The binder covered a broad surface of the Peptidase M15B domain-containing protein from Candidatus Gottesmanbacteria: a stretch of strands rich in aromatic side chains, a polar pocket, and the loops around them. It was a 70-residue minibinder that met this surface with two helices and the long loop between them. All structures and outcomes here reflect a computer model's picture of the interface, and none was measured at the bench.

Target sequence: MGLSLQMPKPRYLKDTSLCTQSTMYPFYNSSFVPPDLSNLNNALGNEFWVYNANIKYNTCLASDLKKMLKYIVSNYDCEPFVAYGYRSYAEQEGLWRGKNCDTNPNCGVAPPGKSLHQAGIAVDLFCAVLSGGDLINFYNIPDAFTGREKNFNFHRPLPGDPPHYNGL

Starting binder: MLSLEEAFDNFLERYAKQQEERRRNPNYRSPSGDDDDGEYYDYITPEDLREIFSEIIKEFGKFRRRRSAQ

At the start, binder Phe8, Phe11 and Tyr15 in the first helix and Leu49, Ile52 and Ile56 in the second lay across a patch that included target Phe81, Phe126 and Phe138. From the connecting loop, binder Asp42 reached target Arg87 in the pocket. Each mutant was made from the baseline, meaning the best binder so far, and compared with it.

With Asp48Val and Phe63Ser swapped in, the design ended up a weaker binder in the prediction. Binder Asp48, in the second helix, had only grazed target Tyr84, while Phe63, in the tail, had rested against target Trp49 and Glu79. The mutant could not be placed reliably, so either the lost charge or the lost ring may have mattered. The starting design remained the baseline.

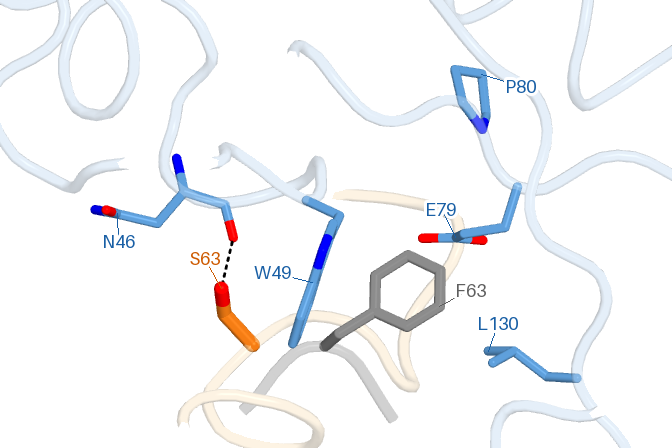
Phe63Ser, with the old side chain in gray, the new one in orange, and target residues including Trp49 and Glu79 in blue. These views use one predicted model apiece and draw its polar contacts as dashes; a bond that most other predictions lack is treated as absent in the text.

In this model, Phe11Ile with Asp42Pro appeared to leave the binder far worse at binding the target. Binder Phe11 had nestled among target Phe126, Phe138 and Tyr139. Asp42 had formed a salt bridge with target Arg87 and hydrogen bonds with Gln92, Ser115 and the Ala110 backbone. Proline cannot supply those bonds, and isoleucine lacks a flat aromatic face. Both are plausible costs, though no dependable pose emerged to check them against.

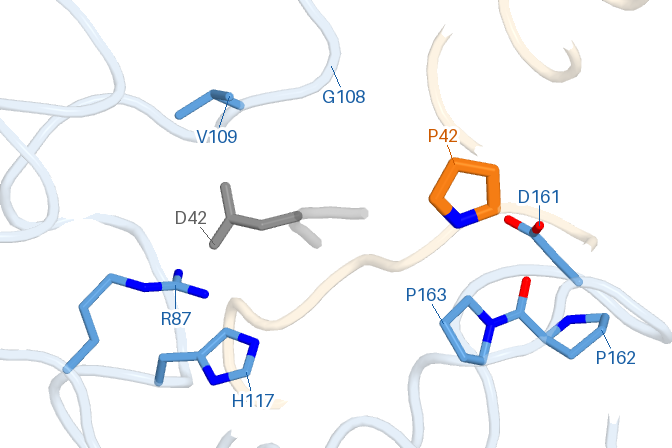
Asp42Pro, laid onto the earlier pose, with target Arg87, Val109 and His117.

The Ala7Asn and Arg22Val variant was predicted to bind the target better. In the first helix, binder Ala7 had hardly reached the target, whereas Asn7 hydrogen-bonded to the backbone of target Ile136 and lay against Asn137. Val22 exchanged the arginine's salt bridge with target Asp161 for contact with Gly160. The binder shifted, losing hydrogen bonds from its Gln18 and Glu39. An amide suits an exposed backbone edge, but the gain could not be assigned to one mutation. Both entered the baseline.

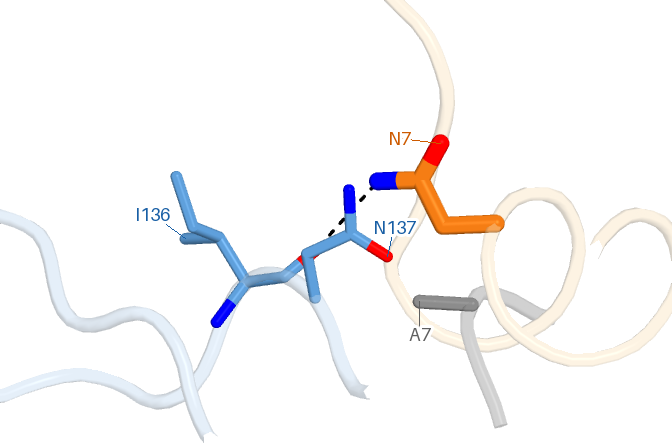
Ala7Asn beside target Ile136 and Asn137.

Predicted binding strength for the Phe60Asn and Arg64Ile mutant seemed lower than for the baseline. Binder Phe60, in the second helix, had covered target Asp134 and Leu135, and Arg64 in the tail had paired with Asp134. Both replacements made only glancing contact. The pose also moved, separating binder Leu4 from target Leu135, so the cost may have come from a wider rearrangement at this edge.

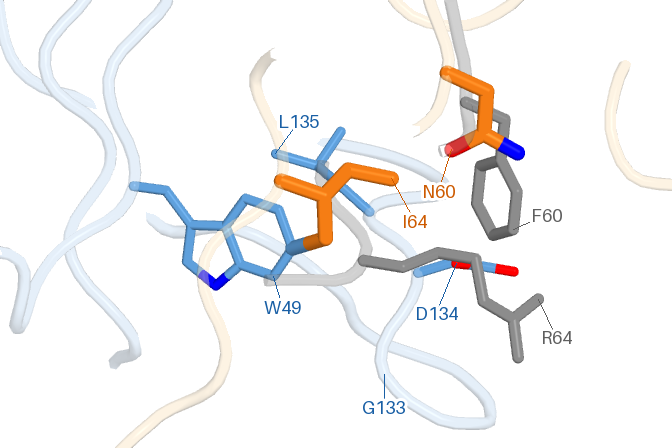
Arg64Ile and Phe60Asn near target Trp49, Asp134 and Leu135, with the old binder laid onto the new pose.

For Leu4Val with Phe8Asp, the computation gave much weaker binding. Early in the first helix, binder Leu4 had lain along target Leu135, Ile136 and Asn137, and Phe8 had met target Phe138. No trustworthy pose was found for the mutant. Setting a carboxylate against a nonpolar ring was probably costly, although the shorter valine may have contributed.

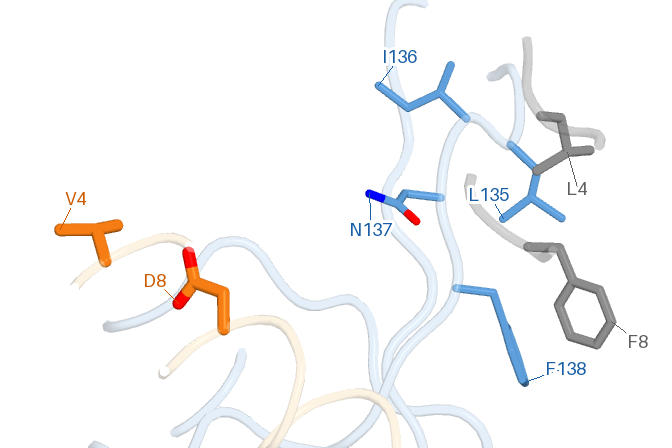
Leu4Val and Phe8Asp, laid onto the earlier pose, with target Leu135 through Phe138.

Introduced into the baseline, Tyr43Phe and Arg64Lys produced a large gain in predicted binding. Binder Phe43, in the connecting loop, kept the tyrosine's backbone hydrogen bond to target Gly108 and its packing against Gly108 and Asp161. Lys64 gave up the salt bridge to target Asp134, while binder Tyr41 gained a hydrogen bond to the target Gly160 backbone. Removing the hydroxyl may have helped the loop settle, but these small changes did not explain so large a gain. Both mutations were carried forward.

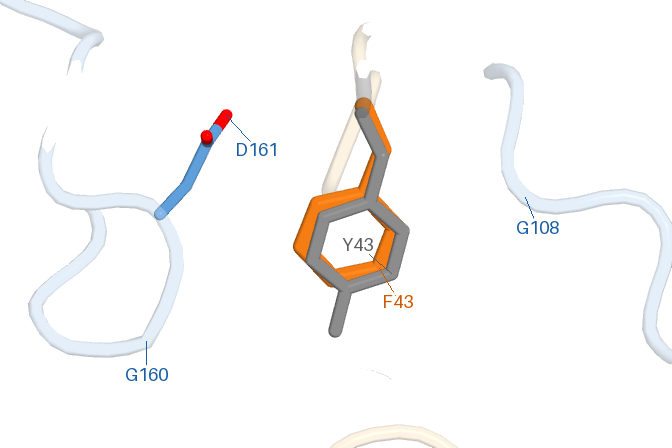
Tyr43Phe with target Gly108, Gly160 and Asp161.

With Asn27Glu and Phe63Tyr swapped in, the design was expected to bind much like the baseline, which was retained. Binder position 27, in the connecting loop, had no lasting target contact in either form. Phe63 by now only brushed target Trp49, and tyrosine found no steady partner. Both positions seemed peripheral in this pose.

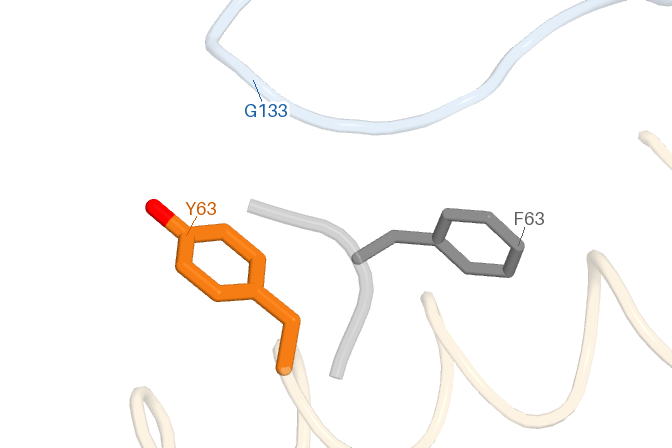
Phe63Tyr near target Gly133, with the old binder laid onto the new pose.

In the model, Pro31Gln with Ile52Leu appeared to leave the binder no better or worse at binding. Binder Gln31 gave the loop a new contact with target Pro105. In the second helix, Leu52 held on to target Tyr51 and Phe81 but lost Tyr84. A hydrophobic side chain of the same size apparently served about as well, and neither mutation was kept.

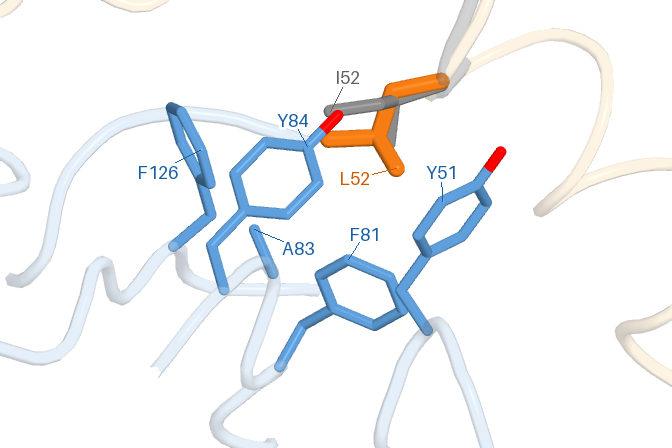
Ile52Leu among target Tyr51, Phe81, Tyr84 and Phe126.

The Ile44Val and Ile52Leu variant bound the target worse in the prediction. Binder Val44, in the loop, still touched target Tyr84, Asp124 and Phe126, but Leu52 retained only Tyr51, and binder Phe53 parted from target Phe138. Since Ile52Leu had just been tolerated, the likelier cause was valine filling its space less fully, alone or in combination with the leucine.

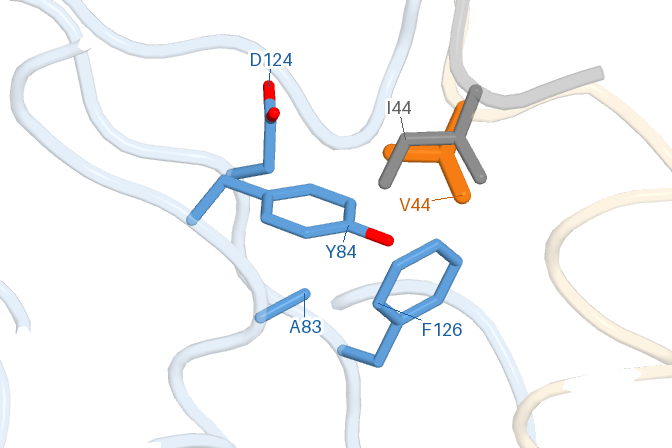
Ile44Val with target Tyr84, Asp124 and Phe126.

Modelled binding strength for the Ile52Leu and Glu59Ser mutant seemed level with the baseline. This time binder Leu52 kept target Tyr51, Phe81 and Tyr84 and added Ala83. Position 59, further along the same helix, made no steady target contact with either side chain. Leucine again looked acceptable without offering an advantage, and the baseline stood.

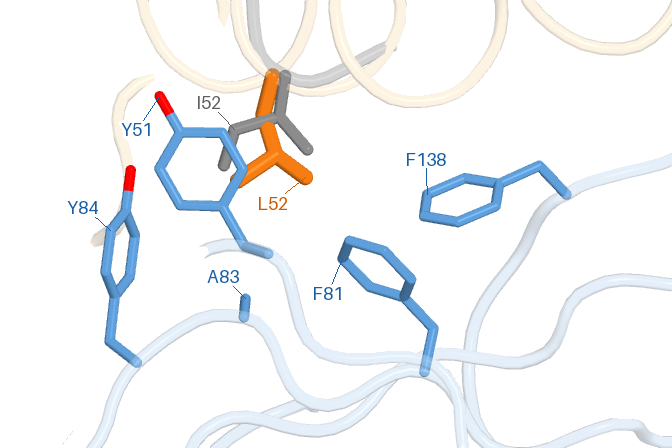
Ile52Leu with target Tyr51, Phe81, Ala83 and Tyr84.

For Phe11Trp with Ile44Phe, the computed result was far weaker binding. Both larger binder side chains kept their former partners, including target Phe126, and Phe44 also reached target Pro163. The binder shifted, however, and its Tyr15, Arg23 and Glu39 lost contacts with target Phe126, Asn106 and Pro157, respectively. Extra bulk around Phe126 probably disturbed a close fit, though either ring could have been responsible.

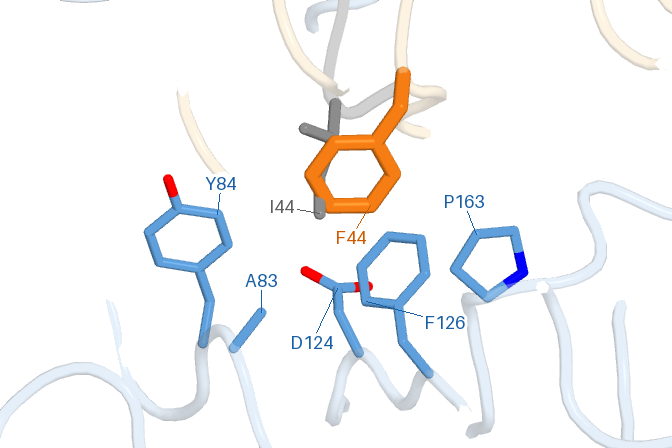
Ile44Phe with target Tyr84, Asp124, Phe126 and Pro163.

Introduced into the baseline, Gln18Ala and Glu39Asp produced no net change in predicted binding. Trimming binder Gln18, in the first helix, removed its contact with target Pro162. In the loop, the shorter Asp39 kept target Leu116 but no longer reached Pro157. These contacts with target prolines apparently contributed little, and the mutations were not adopted.

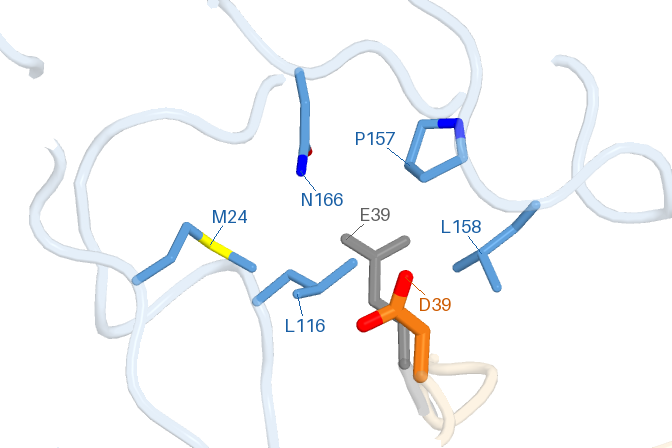
Glu39Asp near target Leu116, Pro157 and Asn166.

With Phe43Val and Ile52Leu swapped in, the design ended up a far weaker binder in the model. Binder Val43 preserved the backbone hydrogen bond to target Gly108 but lost the ring's contact with Asp161. Leu52 traded target Tyr84 for Phe126, and binder Thr45 lost its packing against target Lys99. Given the earlier tolerance of leucine, the evidence pointed to position 43, where a small branched side chain seemed a poor substitute for a ring.

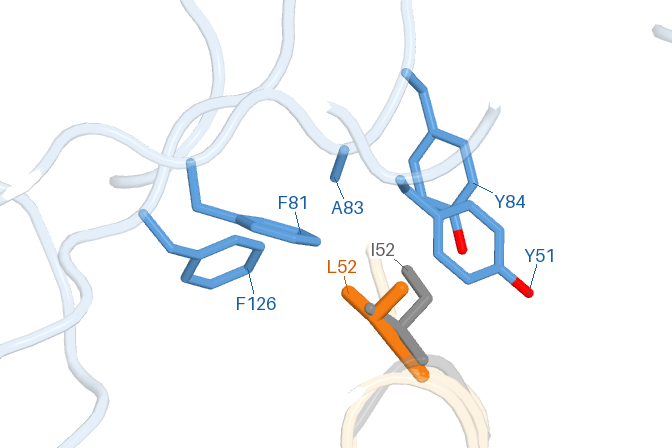
Ile52Leu beside target Tyr51, Phe81, Tyr84 and Phe126.

In this model, Tyr41Pro with Ile44Val appeared to leave the binder worse at binding the target. Binder Tyr41 had stretched from the loop across target Leu158, Gly160 and Asp161, hydrogen-bonding to the Gly160 backbone. Proline replaced all this with a backbone hydrogen bond to target Ala110, while Val44 kept the isoleucine's partners. Because Ile44Val had already appeared in a losing mutant, the proline could not take sole blame.

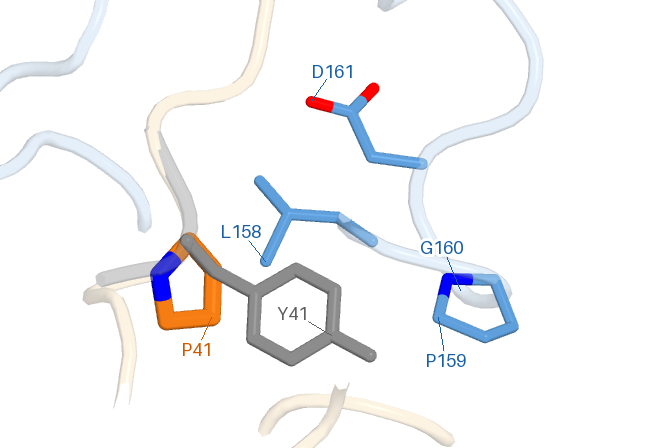
Tyr41Pro with target Leu158 through Asp161.

Predicted binding strength for the Tyr41His and Leu49Tyr mutant seemed far lower than for the baseline. The model could not settle on a pose, so the new contacts were unknown. Histidine at binder position 41 may have been too short to bond with target Gly160, and tyrosine may have crowded target Phe126, where binder Leu49 had fitted from the second helix.

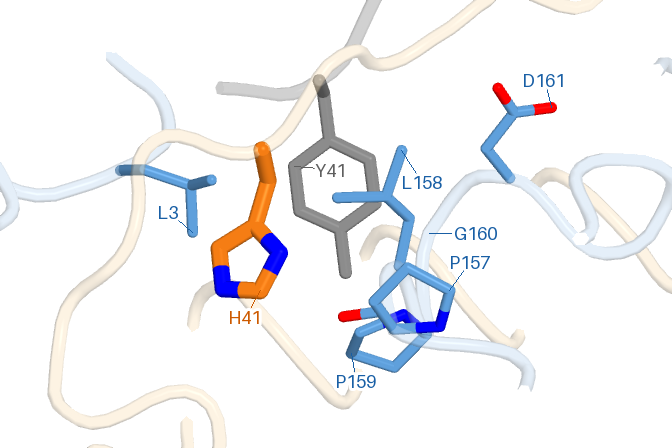
Tyr41His with target Pro157 through Asp161.

For Glu47Ala with Arg66Tyr, computed binding was essentially unaltered. Binder position 47, in the second helix, had no stable partner before or after. In the tail, Arg66 had skimmed target Asn46, whereas Tyr66 lay against the target's Glu47, Phe48 and Trp49. This added packing brought no evident benefit, perhaps because a flexible tail is costly to hold still, and the baseline stayed.

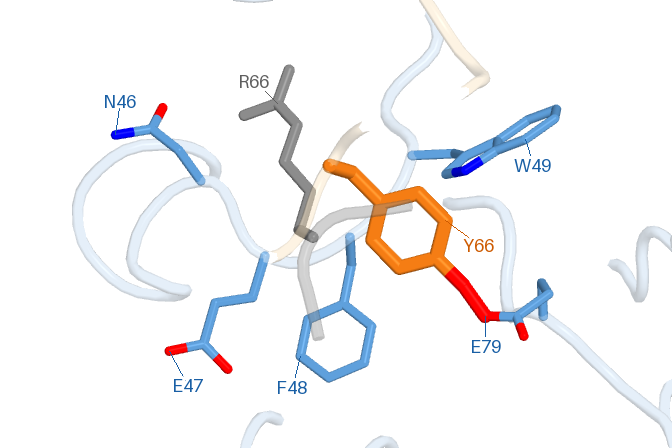
Arg66Tyr with target Asn46, Glu47, Phe48 and Trp49.

Introduced into the baseline, Leu49Ser and Lys64Phe produced a large loss in predicted binding. Binder Ser49 no longer reached target Phe126, and neighbouring Asp48 lost its salt bridge with target Lys99. Phe64 found target Glu79, where the lysine had lacked a partner. Removing hydrophobic cover from Phe126 seemed the more probable cause, although the mutations were not tested apart.

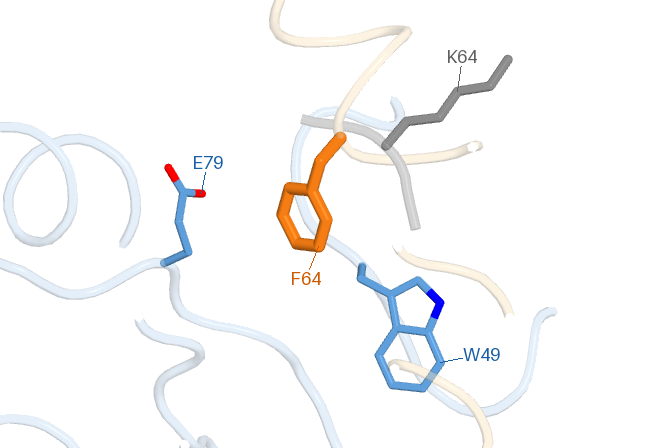
Lys64Phe near target Trp49 and Glu79.

With Glu51Val and Phe60Arg swapped into the second helix, the design was predicted to bind about as well as the baseline. Binder position 51 only grazed target Tyr51 in either form. Phe60 had sat against target Leu130 and Leu135, and arginine kept just a light touch on Leu135. New hydrogen bonds, from binder Glu55 to target Tyr51 and from binder Arg66 to target Asn46 and Phe48, may have compensated. Neither mutation was kept.

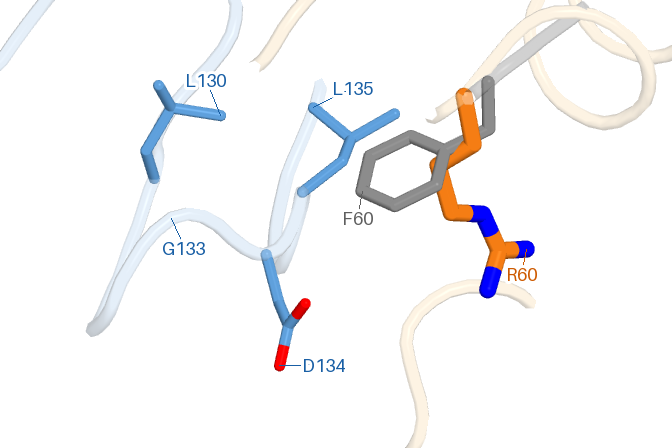
Phe60Arg with target Leu130, Asp134 and Leu135.

The best design overall carried Ala7Asn, Arg22Val, Tyr43Phe and Arg64Lys. It was predicted to bind far better than the starting binder, and its interface was modelled with confidence.

Final binder: MLSLEENFDNFLERYAKQQEEVRRNPNYRSPSGDDDDGEYYDFITPEDLREIFSEIIKEFGKFKRRRSAQ

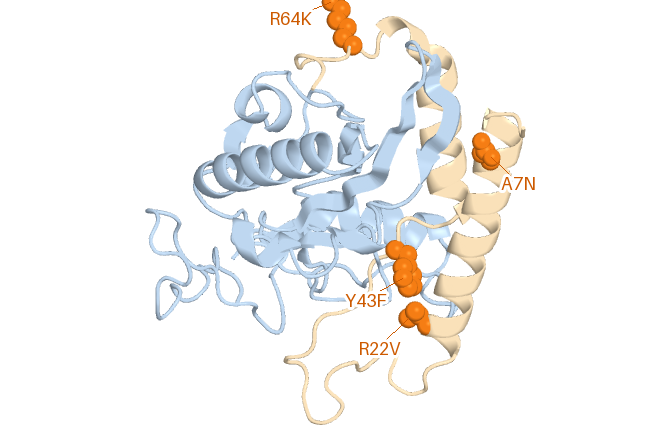
The whole final complex, with the target in pale blue, the binder in pale orange, and side chains that differ from the start as orange spheres.

The predictions favored a binder whose connecting loop fitted closely from position 41 to 44. That meant tyrosine at 41 reaching the target Gly160 backbone, aspartate at 42 engaging target Arg87, Gln92 and Ser115, phenylalanine at 43 against target Gly108 and Asp161, and isoleucine at 44 beside target Tyr84 and Phe126. On the helices, they favored hydrophobic cover for the target's aromatic patch: phenylalanine at binder positions 8 and 11, leucine at 49, and isoleucine or leucine at 52. Asparagine at 7 and valine at 22 helped as a pair. Since all mutations came in pairs, each individual preference remained an inference.

Binder positions 18, 27, 31, 39, 47, 51, 59 and 66 accepted the changes tried, and extra packing from the tail brought no predicted gain. The changes to avoid were charged or small polar residues on the aromatic patch, larger rings around target Phe126, proline at binder position 41 or 42, and valine at 43 or 44.